# Recognition of a bacterial DUF4304 protein by a minibinder

The target, a bacterial DUF4304 domain-containing protein: MNEHNKIINAVAKNVLAPHGLFRQGASRVWLQDNGYYITQVEFQPSRWSKGSYLNVGISFLWESTEGLNSVLAFNFGYRVNGIFFVDYTGDDVRFEKEIQNLAQKSLGKVIEYEKFRDLEYAKKALVKGEKNPLWQDYDLIMLCFLKGDFTEGLKLFNNFLDNFKKKFWEGEHYVEWRETFYNHCTEVLLPQCNSKENAKKMVCDMIQRRRDFFNTKPSFKKLQKEPVLF

The starting binder, 83 residues long: SLAELRRLVRAVSKNPSDENFQELFKKIVKLIEKYPRPTDEMLVYMAKAKKYFSKYSKDPEFKEFAKDLKTYLIRHGDHPSFK

Co-folded model of the target and the binder:
């Protein structure tokens, strides 16, 4: 019964589906499968007003977790066009036109993020991007291993772990999952980083484990079953 | 805005009244919608808030918001599945 939602979904389908994006279930999220990463286009609702913000970003699939979940993170990129909210005030024609503009902007970002298919481009982007310090470091490390930059990846990983408690765990930064995450890195991940080949295999295995989990979910049925990984 | 979030989280920690929860709820929703990317420190305090909404509020709306906040946190780097 939400006319503004019907307009958003119809416009998003017309703009994004021809480019190969599919809708995540019945949500306001559209996905592009890029093998080792997924690009997300989200028409984000407001709790206060009918309408949409626009978020476009990359989810890397090398999350190593004890549990599996279907929630894709925004590991790179997020809000597009600042904090502009397209407000639905009952004028369907105006709203459709404005959502068309948002959908076209989202497609532009999707195409921009396709450049991450080139791992050297992705590495440079992660180095220069605005940083969530923990995940920016982790994602760069995993990317280095996937790319085959083993010596650099291992140096970065050791430095990340040596400084982890001070930067991400102590004081105001103590959250129980960070301690568990650190222990997982030292006890499970780092031992696999004993060669270029094993470090790359570790990352590919994490990507495939996450993809296999998504392939069990109806909302992710359109993901490739046998993607080409590096 | 981080200072305000921190203050409101601490206020709920000391006094989990409906009034304090309502002010924290409004602040977090505004941060989620207005700011293009949360800082790591914002995420830490939002995670504390999620726990307080889940454990200490008796209001069904705030318990439901804790679920929405959990999803938001995972999307921005929180890993509660390591628990």
């Amino acid at each position: 019964m939400n006319e503004h939602n019907k307009i958003i979904n119809a416009v998003a389908k017309n703009v994004l589906a021809p480019h190969g994006l599919f809708r995540q279930g019945a949500s306001r999220v559209w996905l592009q499968d890029n093998g080792y990463y997924i690009t997300q286009v989200e028409f984000q609702p407001s709790r206060w007003s009918k309408g949409s913000y626009l978020n476009v970003g990359i989810s890397f699939l090398w999350e190593s977790t004890e549990g599996l979940n279907s929630v894709l993170a925004f590991n790179f990129g997020y809000r597009v066009n600042g904090i502009f909210f397209v407000d639905y005030t009952g004028d369907d024609v105006r709203f459709e036109k404005e959502i068309q503009n948002l959908a076209q902007k989202s497609l532009g970002k999707v195409i921009e993020y396709e450049k991450f298919r080139d791992l050297e481009y992705a590495k440079k982007a992660l180095v220069k991007g605005e940083k969530n310090p923990l995940w920016q470091d982790y994602d760069l490390i995993m990317l280095c291993f996937l790319k085959g930059d083993f010596t650099e990846g291992l140096k970065l990983f050791n430095n990340f772990l040596d400084n982890f408690k001070k930067k991400f765990w102590e004081g105001e930064h103590y959250v129980e999952w960070r301690e568990t995450f650190y222990n997982h890195c030292t006890e499970v991940l780092l031992p696999q980083c004993n060669s270029k080949e094993n470090a790359k295999k570790m990352v590919c295995d994490m990507i495939q484990r996450r993809r296999d989990f998504f392939n069990t979910k109806p909302s992710f049925k359109k993901l490739q079953k046998e993607p080409v990984l590096f | 805005s981080l200072a305000e979030l921190r203050r409101l989280v601490r206020a709920v920690s000391k006094n989990p009244s409906d009034e304090n929860f309502q002010e924290l709820f409004k602040k977090i929703v505004k941060l989620i919608e207005k700011y293009p990317r949360p800082t790591d420190e914002m995420l830490v305090y939002m995670a504390k808030a999620k726990k307080y909404f889940s454990k200490y509020s008796k209001d069904p709306e705030f318990k439901e918001f804790a679920k929405d906040l959990k999803t938001y946190l995972i999307r921005h780097g929180d890993h509660p599945s390591f628990k």

The site consists largely of loops. The binder's second helix faces the target's Ser46, Arg47, Trp48 and Tyr53, and its third approaches target Glu172, Val175 and Arg178. Its fourth helix and tail run past the target's Glu42, Phe74, Trp135 and Trp177.

Nothing here has been measured: all structures and effects are computational predictions. Each variant is made from the template, meaning the best design so far, and compared with it.

## The fourth helix and the tail

Relative to the template, H79Y is predicted to make the interaction neither stronger nor weaker. His79, in the binder's tail, rests against target Glu63, Trp135 and Trp177. Tyrosine keeps only Trp177, and binder Phe82 leaves target Thr180 and His184. These losses carry no evident cost, but the change is not adopted.

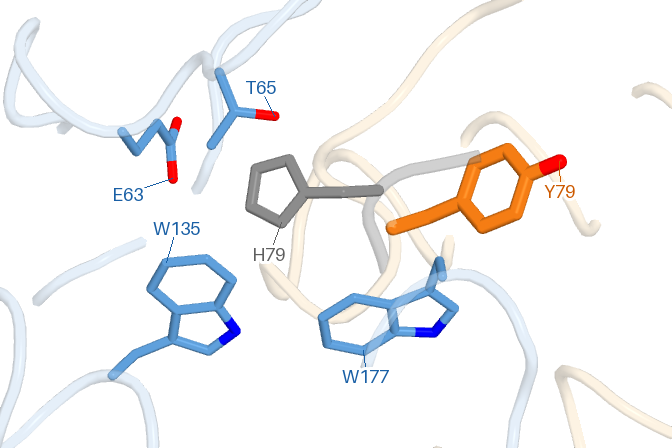
H79Y with target Glu63, Thr65, Trp135 and Trp177; in the close-ups the old side chain is gray, the new one orange and target residues blue. These views use one predicted model apiece and draw its polar contacts as dashes; the text follows the consensus of the predictions, so the two can differ.

With R75W, the binder is expected to bind far less avidly. Arg75, on its fourth helix, forms a salt bridge with target Glu42, lies against Val71 and Phe74, and shares a backbone hydrogen bond with Phe74. Tryptophan preserves that bond but has no charge to offer Glu42, and both it and binder Thr71 lose target Val71. The missing ion pair and the rigid bulk of the ring are both plausible causes, and arginine stays.

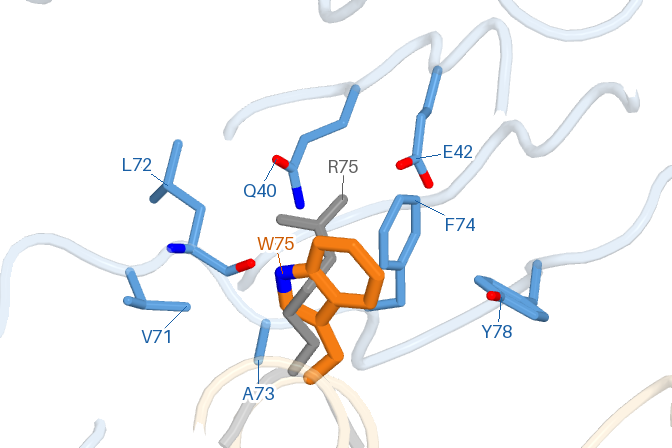
R75W among target Gln40, Glu42, Val71, Leu72, Ala73, Phe74 and Tyr78.

Against the target, the D78F form is predicted to perform better than the template. The binder's Asp78 touches target Trp177 and hydrogen-bonds to it. Phenylalanine gives up the bond but covers both Trp177 and Val175, a greasy surface that probably suits a ring better than a carboxylate. The tail also readjusts: Pro80 gains target Glu63 and Asn69, while His79 and Phe82 shed some packing. This variant becomes the template.

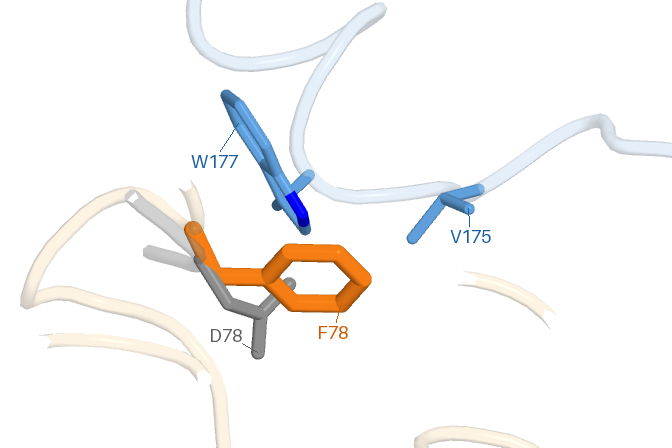
D78F beside target Val175 and Trp177.

## The second helix and its neighbours

For the variant combining E33F, Y45N and P80Y, modelled binding shows a large loss relative to the template. Binder Glu33, on the second helix, hydrogen-bonds to target Ser46, Tyr53 and the backbone of Arg47. Phenylalanine can only lean on Arg47 and Tyr53, and binder Phe25 and Val29 come away from Arg47. The binder's Asn45 replaces a tyrosine that was already peripheral, and its Tyr80 loses the proline's contacts. The broken polar network is a likely cause, though the changes cannot be separated, and none is kept.

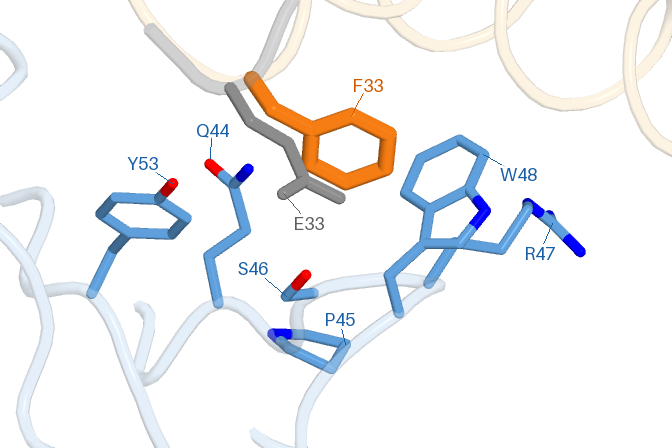
E33F with target Gln44, Pro45, Ser46, Arg47, Trp48 and Tyr53.

No effect on affinity is expected from F25L, V44I and F78H together. In the binder, Leu25 still meets target Arg47 and adds Trp48, while Ile44 keeps His173 but loses Val175. Binder His78 covers Val175 and Trp177 much as phenylalanine does, and adds a hydrogen bond to the latter. Target Arg47 exchanges its salt-bridge partner, binder Asp68, for Glu61. Gains and losses may cancel, and the template stands.

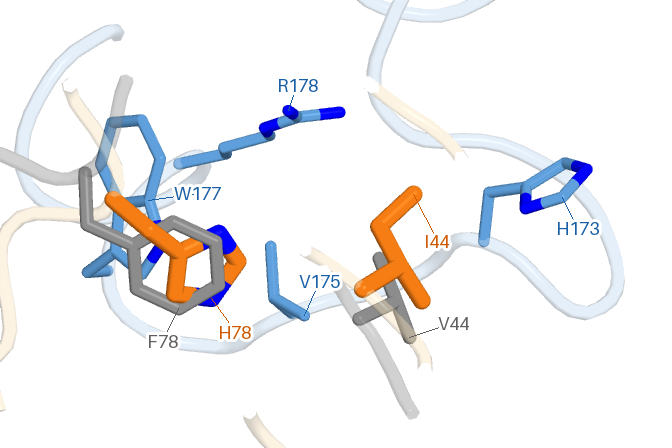
F78H and V44I near target His173, Val175, Trp177 and Arg178.

Per the model, V29G probably leaves recognition of the target intact. Binder Val29, on the second helix, sits against target Arg47 and Trp48, whereas glycine only grazes Trp48. Binder Val44 also slips off target Val175. This packing seems dispensable, although removing it brings no advantage and valine remains.

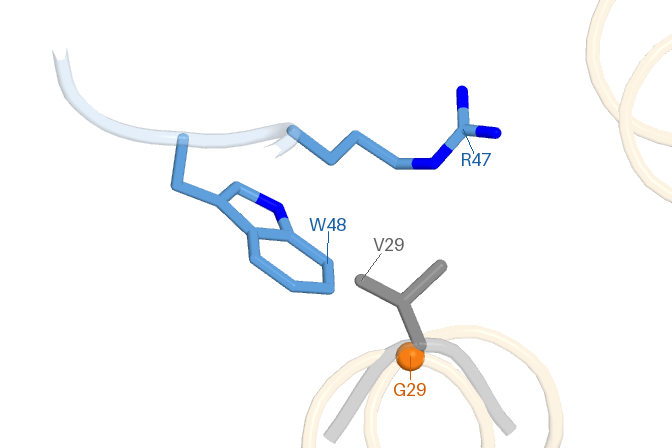
V29G opposite target Arg47 and Trp48.

Relative to the template, E33Q weakens the predicted interaction. Glutamine is nearly the size of glutamate, and it retains the packing on target Tyr53 and the main-chain bond to target Arg79. Yet the hydrogen bonds to Ser46, Tyr53 and the Arg47 backbone all disappear. A carboxylate accepts bonds at both oxygens, while an amide swaps one for a donor, so this pocket appears to need the acid. The template keeps it.

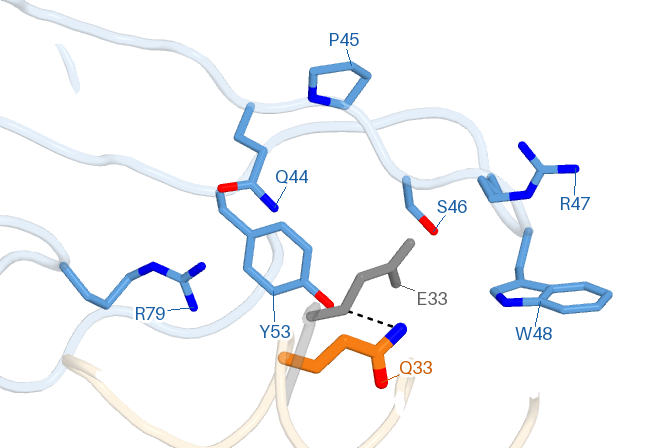
E33Q among target Gln44, Pro45, Ser46, Arg47, Trp48, Tyr53 and Arg79.

With Y45E, the binder may well bind just as before, according to the prediction. Tyr45, on its third helix, only brushes target Glu172 in this template, and glutamate finds no lasting partner. The position is probably too marginal for even a new negative charge to matter, and it stays tyrosine.

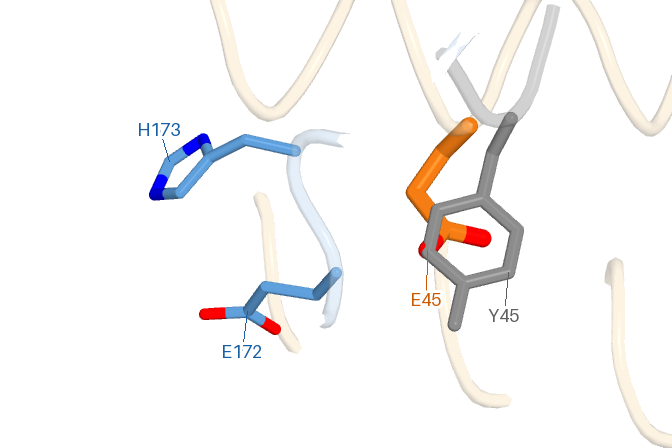
Y45E near target Glu172 and His173.

The form carrying F25Q, E33K and F65H is computed to perform far worse than the template. Binder Lys33 makes none of the glutamate's hydrogen bonds and merely skims target Tyr53, Arg79 and Ile83. Both binder phenylalanines lie against target Arg47 in the template; Gln25 moves to Trp48, and His65 scarcely reaches the arginine. Charge reversal near target arginines is a reasonable suspect, but the lost aromatic packing may contribute too. The variant is dropped.

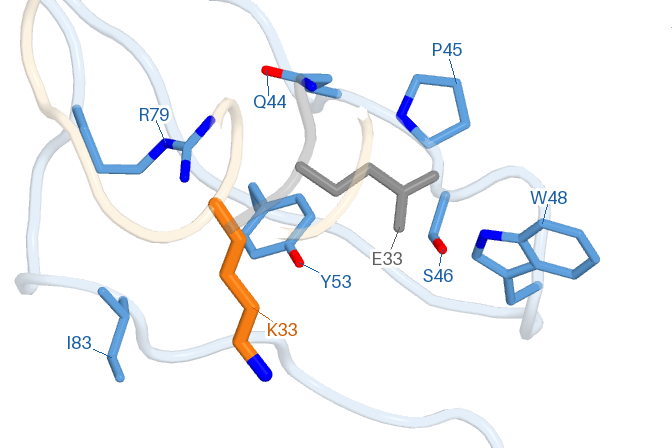
E33K with target Gln44, Pro45, Ser46, Trp48, Tyr53, Arg79 and Ile83.

## The third and fourth helices and adjoining loops

When D40Q, E41N and R75F are examined together, the result is a large predicted loss of binding. The changes remove the salt bridges from binder Asp40 to target Arg178 and from binder Arg75 to target Glu42; binder Glu41 hardly engages the target. No reliable bound arrangement emerges, so new contacts cannot be described. The lost ion pairs could account for the result, and the template is retained.

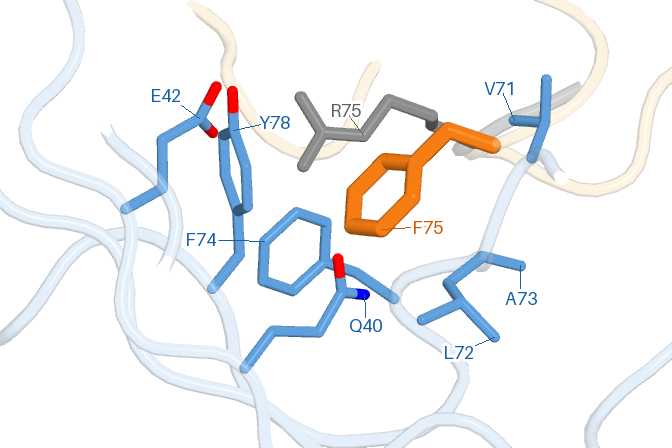
R75F, with the variant laid onto the earlier design's pose, among target Gln40, Glu42, Val71, Leu72, Ala73, Phe74 and Tyr78.

The expected effect on affinity of V44I, R75K and H79Y together is beneficial. Binder Lys75 conserves the salt bridge to target Glu42 and the backbone bond to Phe74, though it lets go of Gln40 and Val71. Binder Tyr79 lies against target Trp135 and Trp177 and hydrogen-bonds to Glu63, whose backbone the histidine bonds. Binder Ile44 has only glancing contacts, and Pro80 disengages.

These contacts do not clearly explain the gain. H79Y alone is neutral on the starting design, and V44I appears in an earlier neutral combination, so no single change can be credited. All three pass into the new template.

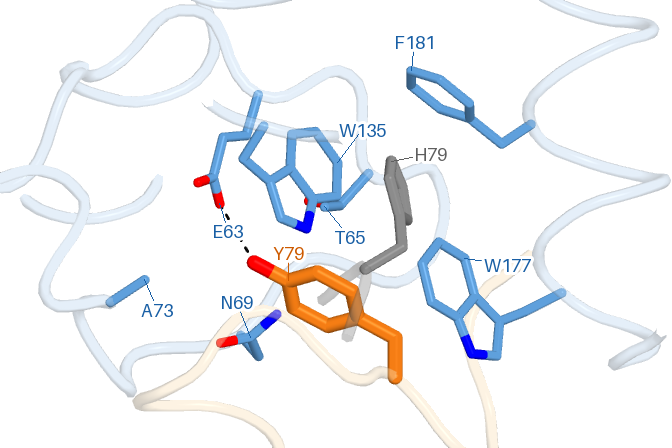
H79Y with target Glu63, Thr65, Asn69, Ala73, Trp135, Trp177 and Phe181.

Per the model, combining K34R, R37M and F78M probably impairs recognition. Binder position 34 is peripheral with either side chain. Arg37, in the following loop, hydrogen-bonds to the backbone of target Phe74 and Gly77, where methionine offers only packing. Binder Met78 still covers target Val175 and Trp177, but neighbouring Tyr79 loses target Trp135. Either the missing bonds or the missing ring could be responsible, and the changes are set aside.

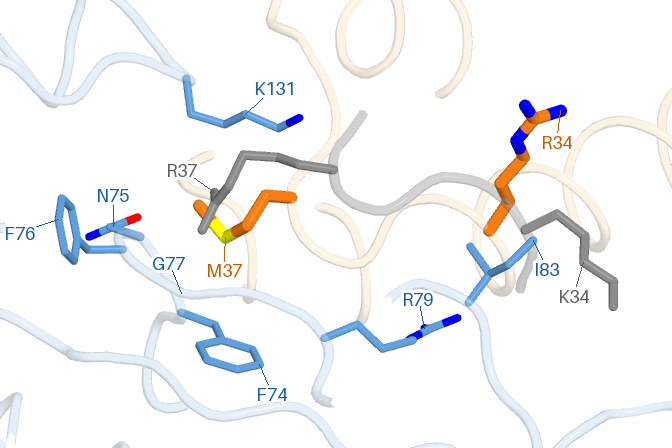
R37M and K34R near target Phe74, Asn75, Phe76, Gly77, Arg79, Ile83 and Lys131.

Relative to the template, F25L, H76Y and G77L make the modelled interaction much weaker. The binder shifts on the target, and its Leu25 no longer holds Arg47 or Trp48. Binder Tyr76 abandons the histidine's partner, target Tyr78, for Ala73 and Phe74, and takes over the backbone bond to Trp135 from binder Gly77. Leu77 now meets target Trp177, while binder Phe78 loses that residue and Tyr79 loses Trp135. Added bulk where the helix ends may displace the tail, though neither change there is tested alone. The template is unchanged.

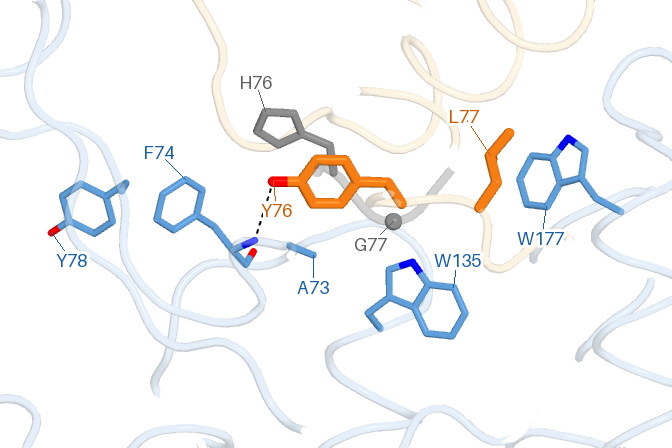
H76Y and G77L with target Ala73, Phe74, Tyr78, Trp135 and Trp177.

## The patch around Trp177 and Arg178

With F78Y, the binder is expected to bind about as avidly as the template. Its tyrosine covers target Val175 and Trp177 just as phenylalanine does, while its Ile44 and Phe82 pick up packing on target Val175 and Thr180, respectively. The ring seems to do the work, with the hydroxyl merely tolerated, and phenylalanine is kept.

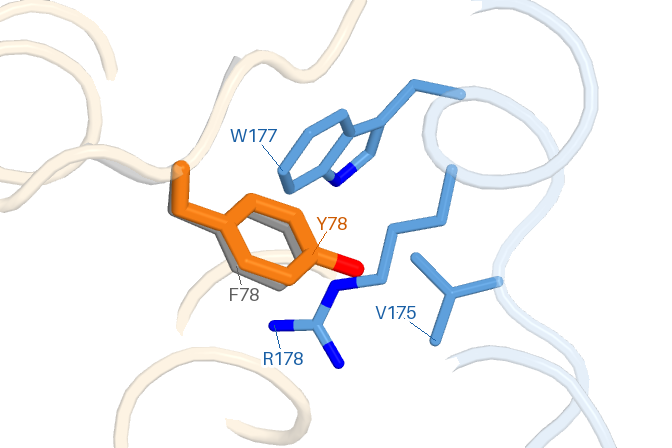
F78Y beside target Val175, Trp177 and Arg178.

Against the target, the D40S form is predicted to perform worse than the template. Asp40, on the binder's third helix, forms a salt bridge with target Arg178. Serine is shorter and uncharged, and hardly reaches the arginine. With no other contact change to explain it, the loss points to this ion pair, and aspartate stays.

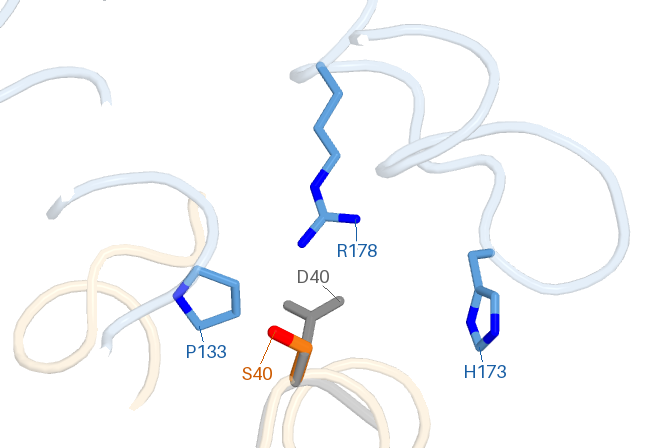
D40S near target Pro133, His173 and Arg178.

## The interface as a whole

The best design carries V44I, R75K, D78F and H79Y. It is predicted to bind far better than the starting design, with a confidently modelled interface.

Its sequence: SLAELRRLVRAVSKNPSDENFQELFKKIVKLIEKYPRPTDEMLIYMAKAKKYFSKYSKDPEFKEFAKDLKTYLIKHGFYPSFK

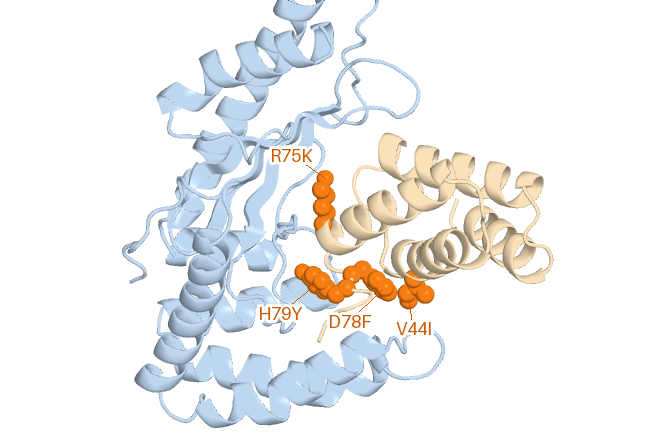
The final complex, with the target pale blue, the binder pale orange and the side chains that differ from the start as orange spheres.

The predictions favor three charged anchors on the binder: glutamate at 33 for the target's Ser46, Tyr53 and Arg47 backbone, aspartate at 40 for target Arg178, and a flexible cation at 75 for target Glu42. They also favor an aromatic ring at binder position 78, over target Val175 and Trp177. Tyrosine at 79 fits against the target's tryptophans, though its own contribution is unresolved. Binder positions 29 and 45 tolerate the single changes tried.

The predictions disfavor neutralizing the acids, even with a close mimic such as glutamine at 33, and placing a bulky aromatic at 75. More tentatively, since the evidence comes from combined changes, they favor keeping the binder's Arg37 for its bonds to the target backbone and avoiding extra bulk at His76 and Gly77.